Engineer: The target is a ferrous iron transporter FeoA-like domain-containing protein from Chloroflexota: MTLLNAPQDTWLKVIALEGGRNLRARLTQYGLFEGDSVRVVRAAPLRGPLIIEVNGREIALGRRVADKIVVEAKDATGADRPTQ

The starting minibinder is: SIKEKYYKKLSPKQKKVYDKLSKKFSSILKDLDGLPEEINEALAIAFAEKSLRKDFKEFLEFVEKAIKFFFSKKKLKKYDETKKEALEVLKNN

Folding the sequences together gives this model.
Amino acid sequence: MTLLNAPQDTWLKVIALEGGRNLRARLTQYGLFEGDSVRVVRAAPLRGPLIIEVNGREIALGRRVADKIVVEAKDATGADRPTQ
Amino acid sequence: SIKEKYYKKLSPKQKKVYDKLSKKFSSILKDLDGLPEEINEALAIAFAEKSLRKDFKEFLEFVEKAIKFFFSKKKLKKYDETKKEALEVLKNN
Repeated sequence: MTLLNAPQDTWLKVIALEGGRNLRARLTQYGLFEGDSVRVVRAAPLRGPLIIEVNGREIALGRRVADKIVVEAKDATGADRPTQ
Repeated sequence: SIKEKYYKKLSPKQKKVYDKLSKKFSSILKDLDGLPEEINEALAIAFAEKSLRKDFKEFLEFVEKAIKFFFSKKKLKKYDETKKEALEVLKNN
């Protein structure tokens, strides 16, 4: 799944950055790397960009960019509530 | 397209102002893939639908967060000035 299609408020792992070399360079320059944990906080109205949390910061990503970030849900034990 | 649908609804005066603002936003955001298209669509919606102008203001604020770490202070100021111009123009149209 991509970051655009991922559930909100769920910690996800970045598996791949699918796009041209320039897009990958921009994302890593902004501090987003393969293997990072990310969470979709909200989407802007009018089909606008997403706000995500990564490395303790909030970053807004355009929808086209978010659709090129491959993610998966982080593995959880059967107890899925480590904290509140 | 959604932009063309809403652009058609604009008066000639609104089209002139839309075209001016659209060029300013596109120039500022040219290096951010997809964002000029997203903002120009939202701007057309905001001109055509008064009830969605609050949402457009929120959209512009989200874009400001998107460019915060990418743009110089000078470029961020130019974006903020264009945002304020757009919101003021919408009040009068």

What does the site look like?

Analyst: The target offers a loop carrying Pro45 and Leu46, strands carrying Arg42, Pro49, Ile51 and Ala60, and helices carrying Arg26, Tyr30, Arg63 and Arg64. It mixes nonpolar patches with positive charge, and the binder meets it mainly through its third and fourth helices. Every structure and effect here comes from prediction, with no binding measured.

Engineer: The first candidate is Ala42→Val/Phe59→Ile/Phe70→Ala. These binder residues rest on target Leu46, Gly48 and Pro49, and Tyr30, respectively. What happens?

Analyst: The combination is predicted to be damaging, and no reliable pose emerges. Removing aromatic rings may cost packing, but no single mutation can be blamed.

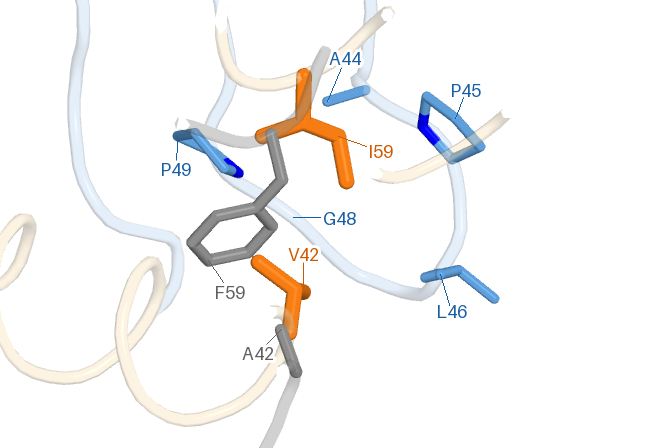
Phe59→Ile and Ala42→Val near target Leu46, Gly48 and Pro49, with old side chains gray, new ones orange and target residues blue. Dashes in these pictures mark polar contacts in a single prediction; the text follows the consensus of the predictions, so the two can differ.

Engineer: What about Leu35→Phe/Glu38→Asp/Leu52→Met? Leu35 grazes target Gly62, Glu38 hydrogen-bonds to the target's Arg63 backbone, and Leu52 lies against target Leu46.

Analyst: The modelled interface improves, making this the current lead. Phe35 spreads over target Pro49, Ala60, Leu61 and Gly62. Asp38 keeps the hydrogen bond and adds a salt bridge to Arg63, while Met52 stays on Leu46. Fuller packing and charge pairing probably share the credit.

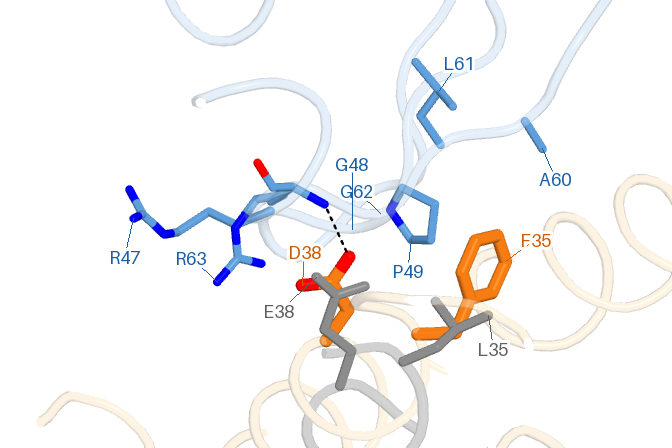
Glu38→Asp and Leu35→Phe beside target Pro49, Ala60, Gly62 and Arg63.

Engineer: In that lead, Asp33 forms a salt bridge with target Arg26, and Glu41 with target Arg47 and Arg63. How does Asp33→Glu/Glu41→Gly fare?

Analyst: Predicted binding is stronger, and both mutations carry forward. Yet Glu33 only brushes the target around Arg26 and Arg64, and Gly41 makes no lasting contact. The contacts don't explain the gain.

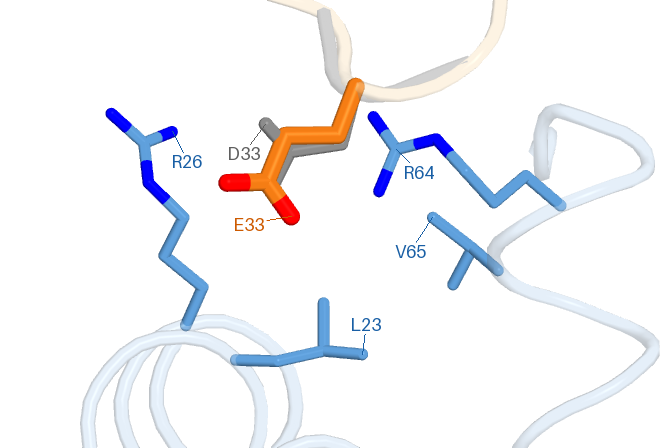
Asp33→Glu near target Leu23, Arg26, Arg64 and Val65.

Engineer: Binder Phe62, in the fourth helix, covers target Arg42 to Ala44 and Pro49 to Ile51. What does Phe62→Leu do?

Analyst: It is predicted to diminish binding. Leucine reaches only Arg42 and Ala44, so it probably leaves much of this broad patch uncovered.

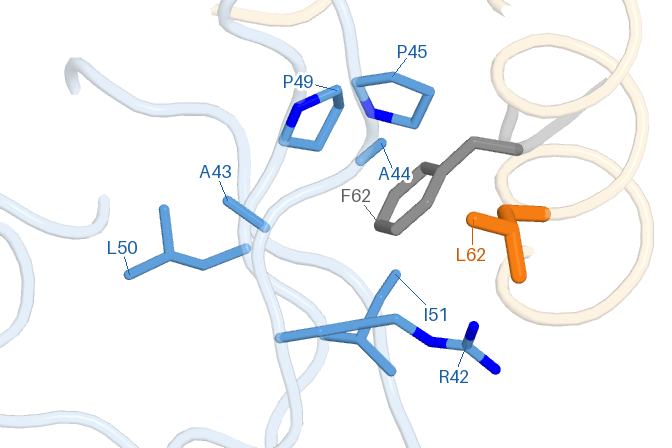
Phe62→Leu against target Arg42, Ala44, Pro49 and Ile51.

Engineer: Take Leu32→Met/Glu33→Trp/Glu58→Ile. Leu32 skims target Tyr30, Glu33 lightly meets target Arg26 and its surroundings, and binder Glu58 rests on target Pro45.

Analyst: The modelled interface deteriorates. Trp33 settles on target Leu23, Arg26 and Val65, and Ile58 keeps Pro45, but Met32 has no steady partner. Giving up acids near an arginine-rich surface may outweigh the added packing.

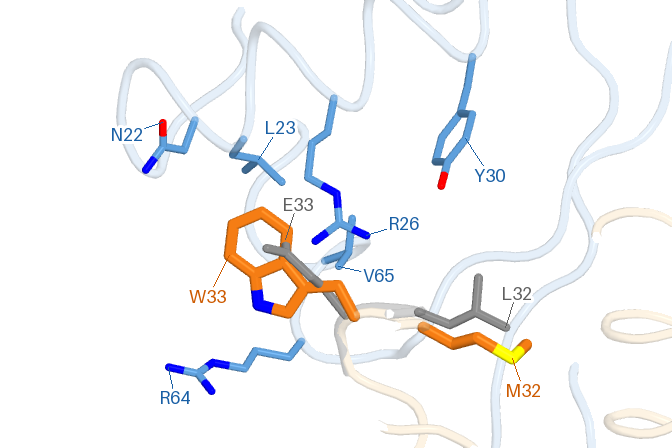
Glu33→Trp and Leu32→Met near target Leu23, Arg26, Tyr30 and Val65.

Engineer: And Ile2→Phe/Phe56→Ile/Val63→Phe? The original residues touch target Arg47, Leu46 and Pro49, in that order.

Analyst: Predicted binding is much weaker, without a dependable pose. Reshuffling bulk may upset the fit or the binder's own core, though the cause is unresolved.

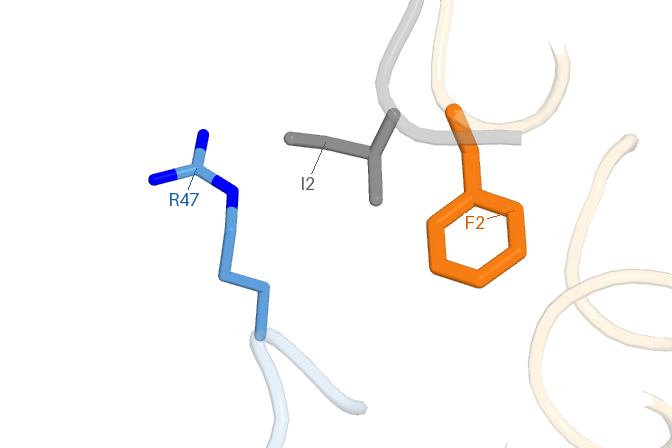
Ile2→Phe beside target Arg47.

Engineer: Binder Ala66 only just reaches target Ile51 and Ala60. What comes of Ala66→Phe?

Analyst: It is predicted to be tolerated, with essentially no change, so the current lead stays. The ring lies on target Ile59 and Ala60, but binder Phe62 and Val63 lose some packing, which may cancel the benefit.

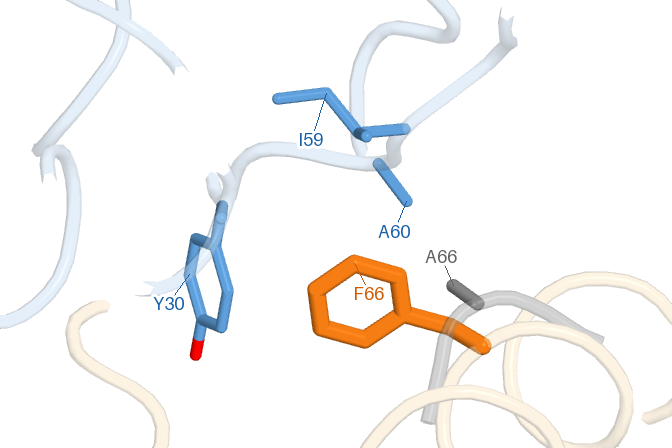
Ala66→Phe near target Tyr30, Ile59 and Ala60.

Engineer: Consider Phe59→Trp, where the binder's ring sits against target Ala44, Pro45, Gly48 and Pro49.

Analyst: That is predicted to be highly damaging. Tryptophan keeps those partners and even hydrogen-bonds to the Pro45 backbone, so the contacts offer no explanation. The larger ring may fit awkwardly.

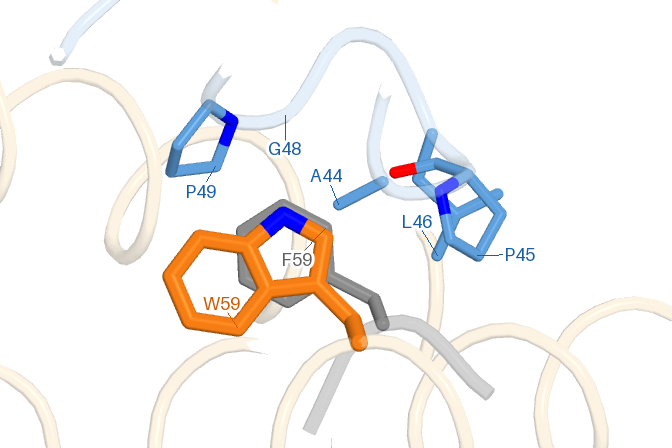
Phe59→Trp among target Ala44, Pro45, Gly48 and Pro49.

Engineer: How about Phe35→Tyr/Asp38→Glu? Phe35 covers target Pro49 and Ala60 to Gly62. Asp38 touches target Gly48, Pro49 and Arg63, whose backbone it hydrogen-bonds.

Analyst: The modelled interface deteriorates sharply. Tyr35 hydrogen-bonds to the Gly62 backbone but leaves its other partners. Glu38 keeps its hydrogen bond while losing Gly48 and Pro49. The new polar contact apparently cannot repay the lost packing.

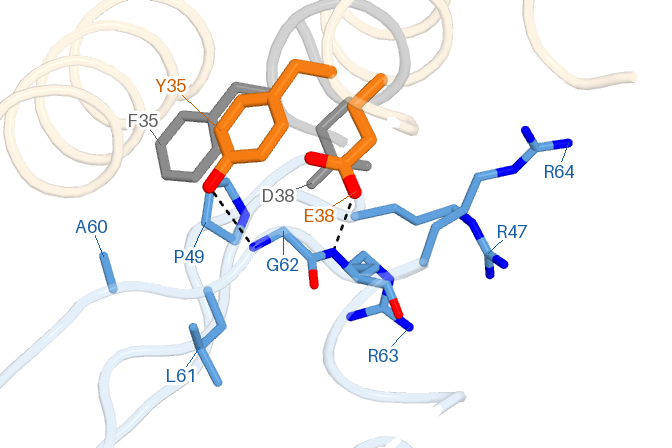
Asp38→Glu and Phe35→Tyr near target Pro49, Gly62 and Arg63.

Engineer: Next is Asp38→Leu/Phe62→Ile/Phe70→Ser. Asp38 holds the target's Arg63 backbone, Phe62 spans the patch around target Ala44 and Ile51, and Phe70 grazes target Tyr30.

Analyst: Together they are predicted to diminish binding greatly. Leu38 touches only Pro49 and loses the hydrogen bond, Ile62 covers less of the target, and Ser70 makes no steady contact. Any of these losses could contribute.

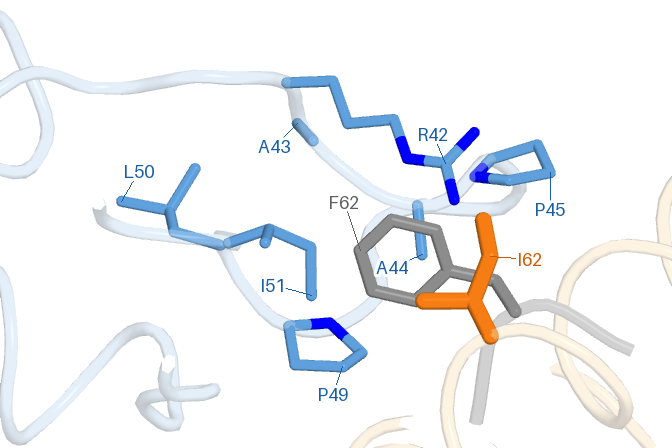
Phe62→Ile against target Arg42, Ala44 and Ile51.

Engineer: What if Phe62→Arg alone replaces the ring lying on target Arg42, Ala44, Pro49 and Ile51?

Analyst: Predicted binding is far weaker, and the binder finds no convincing placement. A positive charge beside target Arg42 is probably repelled, on top of losing the ring.

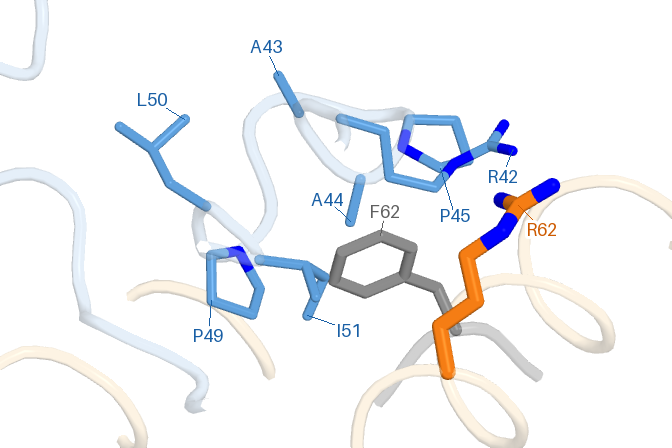
Phe62→Arg near target Arg42, Ala44, Pro49 and Ile51.

Engineer: Then there is Ile45→Glu/Phe59→Tyr/Phe62→Glu. Ile45 touches target Leu46, Phe59 lies by target Pro45 and Pro49, and Phe62 covers the patch beside target Arg42.

Analyst: This candidate is predicted to be severely damaging. Glu62 forms a salt bridge with Arg42, but the pose shifts. Tyr59 moves onto Leu46 and Gly48, Glu45 puts charge against Leu46, and binder Phe35 loses Pro49 and Ala60. Polar groups may suit the nonpolar loop poorly.

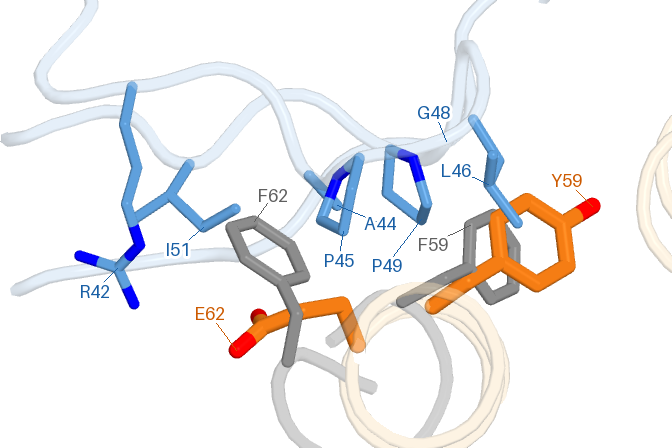
Phe62→Glu and Phe59→Tyr near target Arg42, Leu46, Gly48 and Pro49.

Engineer: Binder Glu37 makes a salt bridge with target Arg64, and Phe62 sits on target Arg42, Ala44 and their neighbours. What follows from Glu37→Arg/Phe62→Met?

Analyst: Predicted binding is weaker. Arg37 loses the bridge, Met62 retains only target Ala44, Pro49 and Ile51, and the binder shifts. Reversing the charge opposite Arg64 is a plausible contributor.

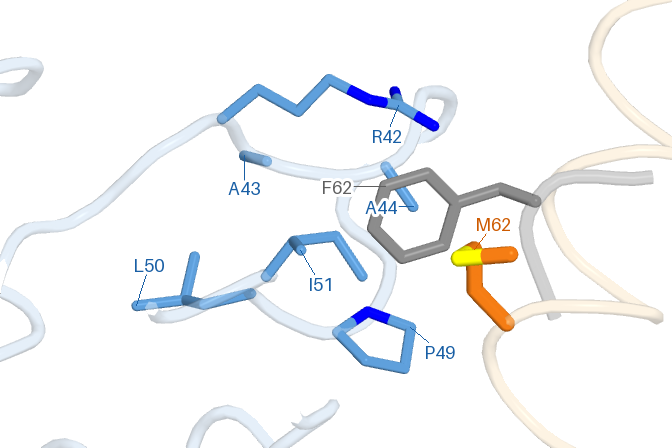
Phe62→Met against target Ala44, Pro49 and Ile51.

Engineer: What of Ile2→Val/Leu32→Phe/Phe35→Leu? Ile2 meets target Arg47, Leu32 skims target Tyr30, and Phe35 lies across target Pro49 and Ala60 to Gly62.

Analyst: The modelled interface deteriorates badly. Val2 keeps Arg47 and Phe32 gains packing on Tyr30, but Leu35 hardly reaches its patch. That makes the missing ring at 35 the likeliest cause.

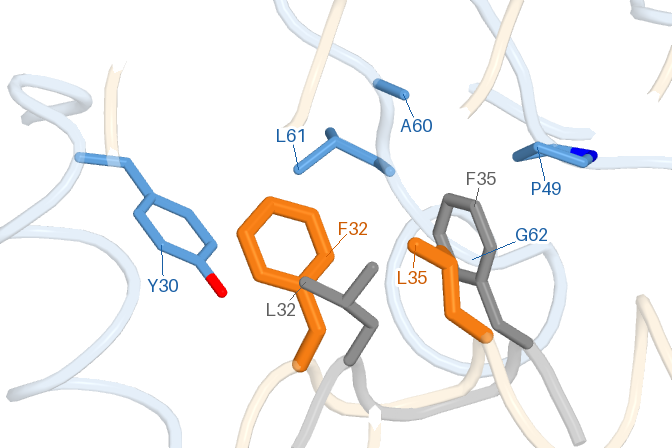
Phe35→Leu and Leu32→Phe near target Tyr30, Pro49, Ala60 and Gly62.

Engineer: Another candidate is Asp38→Arg/Asp55→Gly/Phe62→Met. Asp38 engages target Arg63, Asp55 rests on target Pro45 and Leu46, and Phe62 covers the patch around target Ala44.

Analyst: A large loss of binding is predicted, with no trustworthy pose. Arg38 may repel target Arg63, and glycine may loosen the fourth helix, but their effects can't be separated from that of Met62.

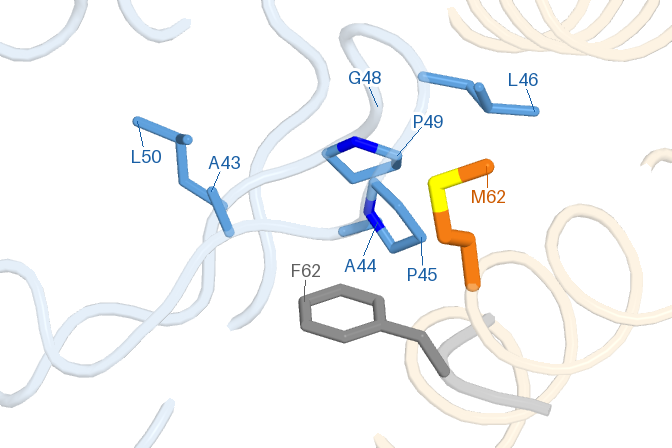
Phe62→Met near target Ala43, Ala44, Pro49 and Leu50.

Engineer: And Phe35→Tyr/Glu37→Gln, where Phe35 packs around target Pro49 and Gly62, and Glu37 pairs with target Arg64?

Analyst: The pair is predicted to be damaging. Tyr35 again keeps only Gly62, and neutral Gln37 has no lasting partner. Both tyrosine candidates lose the same packing, suggesting the hydroxyl is poorly accommodated.

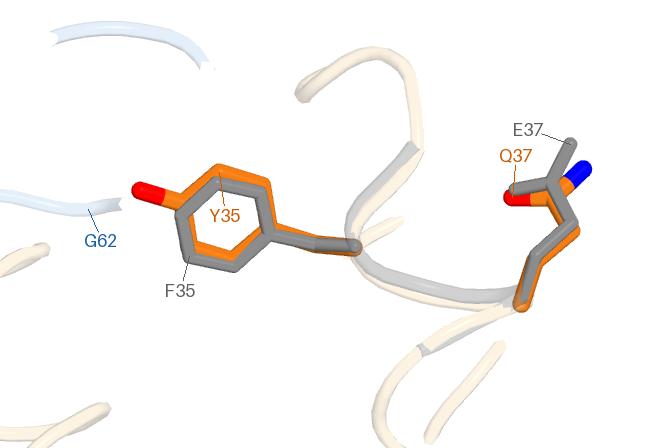
Phe35→Tyr and Glu37→Gln with target Gly62.

Engineer: How does Phe62→Glu/Ala66→Phe/Phe69→Lys do? Phe62 covers target Arg42, Ala44 and nearby residues, Ala66 grazes target Ile51 and Ala60, and Phe69 has no steady target contact.

Analyst: It is predicted to boost binding and becomes the current lead. Glu62 forms a salt bridge with Arg42, Phe66 lies on target Tyr30, Ile59 and Ala60, and Lys69 hydrogen-bonds to the backbone of target Glu58. Phe66 alone is neutral, and Glu62 appears in a losing candidate, so the gain may depend on the combination.

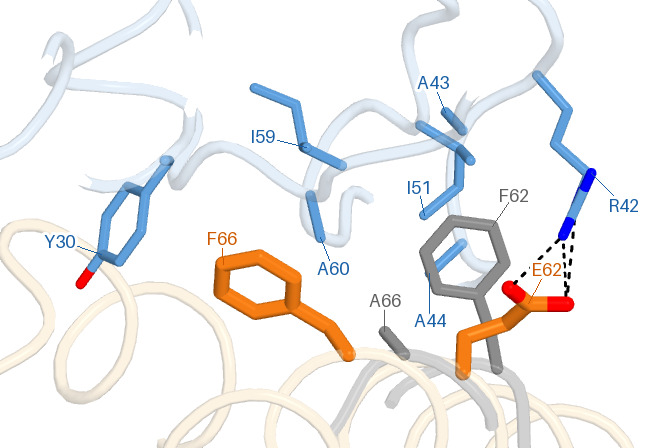
Phe62→Glu and Ala66→Phe near target Tyr30, Arg42, Ile59 and Ala60.

Engineer: In this lead, binder Glu33 makes salt bridges with target Arg26, Arg64 and Lys68 and touches target Val65. What does Glu33→Asp do?

Analyst: This return to the starting residue is predicted to be advantageous, and it is kept. Asp33 pairs with Arg26 and nestles against it and target Leu23, while binder Phe70 gains target Ile59. The shorter acid may seat the binder better despite fewer salt bridges. The earlier gain with Glu33 may therefore owe more to Gly41, or to the different background.

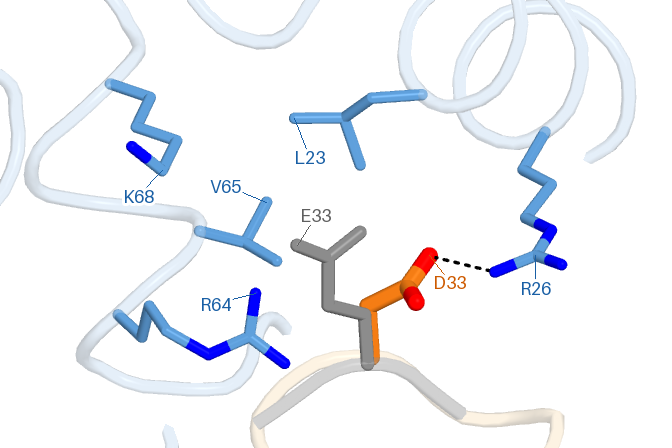
Glu33→Asp near target Leu23, Arg26, Arg64 and Lys68.

Engineer: What about Asp33→Ala/Ile45→Val/Glu62→Leu? Asp33 holds target Leu23 and Arg26, Ile45 touches target Leu46, and Glu62 now rests only on target Ala44.

Analyst: Predicted binding is much weaker. Val45 and Leu62 keep their partners, but Ala33 loses the salt bridge and only skims the target. Removing acids from this positive site is a likely cause.

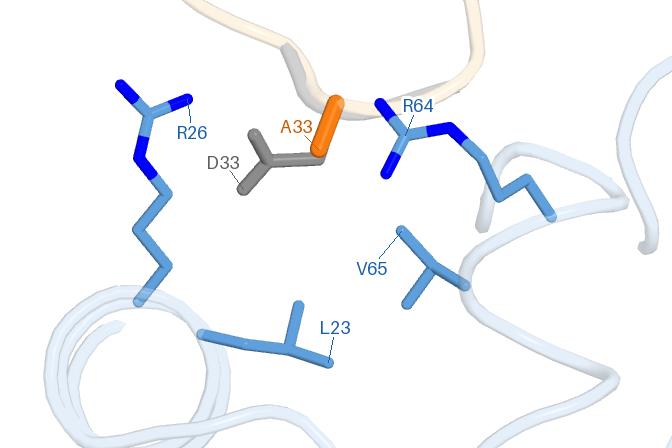
Asp33→Ala near target Leu23, Arg26, Arg64 and Val65.

Engineer: Which design comes out best overall?

Analyst: The one produced by Glu33→Asp. Relative to the start it carries Leu35→Phe/Glu38→Asp/Glu41→Gly/Leu52→Met/Phe62→Glu/Ala66→Phe/Phe69→Lys. Its predicted binding is far stronger, and its interface is modelled with confidence.

Its sequence is: SIKEKYYKKLSPKQKKVYDKLSKKFSSILKDLDGFPEDINGALAIAFAEKSMRKDFKEFLEEVEKFIKKFFSKKKLKKYDETKKEALEVLKNN

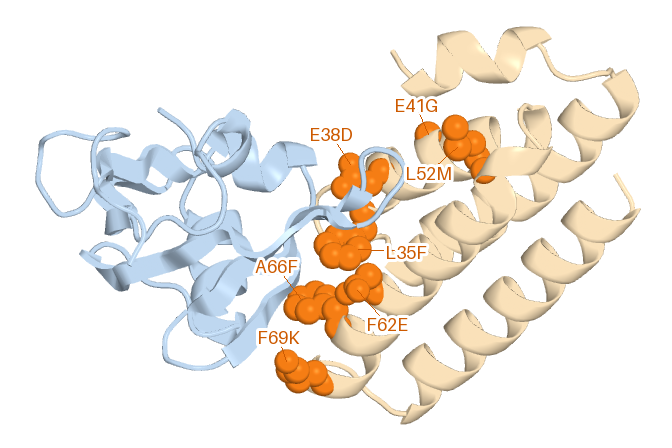
The final complex, with the target pale blue, the binder pale orange and side chains that differ from the start as orange spheres.

Engineer: So what does this target want from a binder?

Analyst: The predictions favor well-fitted nonpolar packing flanked by acids. Binder Phe35 covers target Pro49 and Ala60 to Gly62, and binder Phe59 fits against target Pro45, Gly48 and Pro49. Binder Ala42, Ile45, Met52, Asp55 and Phe56 surround target Leu46, while binder Phe66, Phe70 and Phe71 gather at target Tyr30.

Binder Asp33, Glu37 and Asp38 meet target Arg26, Arg64 and Arg63, respectively, with the short acid favored at 33 in the final background. Binder position 62 depends on context: phenylalanine beats leucine or arginine, but glutamate does well alongside Phe66 and Lys69, which reaches the target's backbone.

The predictions disfavor tryptophan at binder position 59 and arginine at 62. From combined mutations, and so less certainly, they also disfavor tyrosine or leucine at 35 and losing the acids at 33, 37 or 38. An extra hydrogen bond or salt bridge is no reason to accept poorer packing.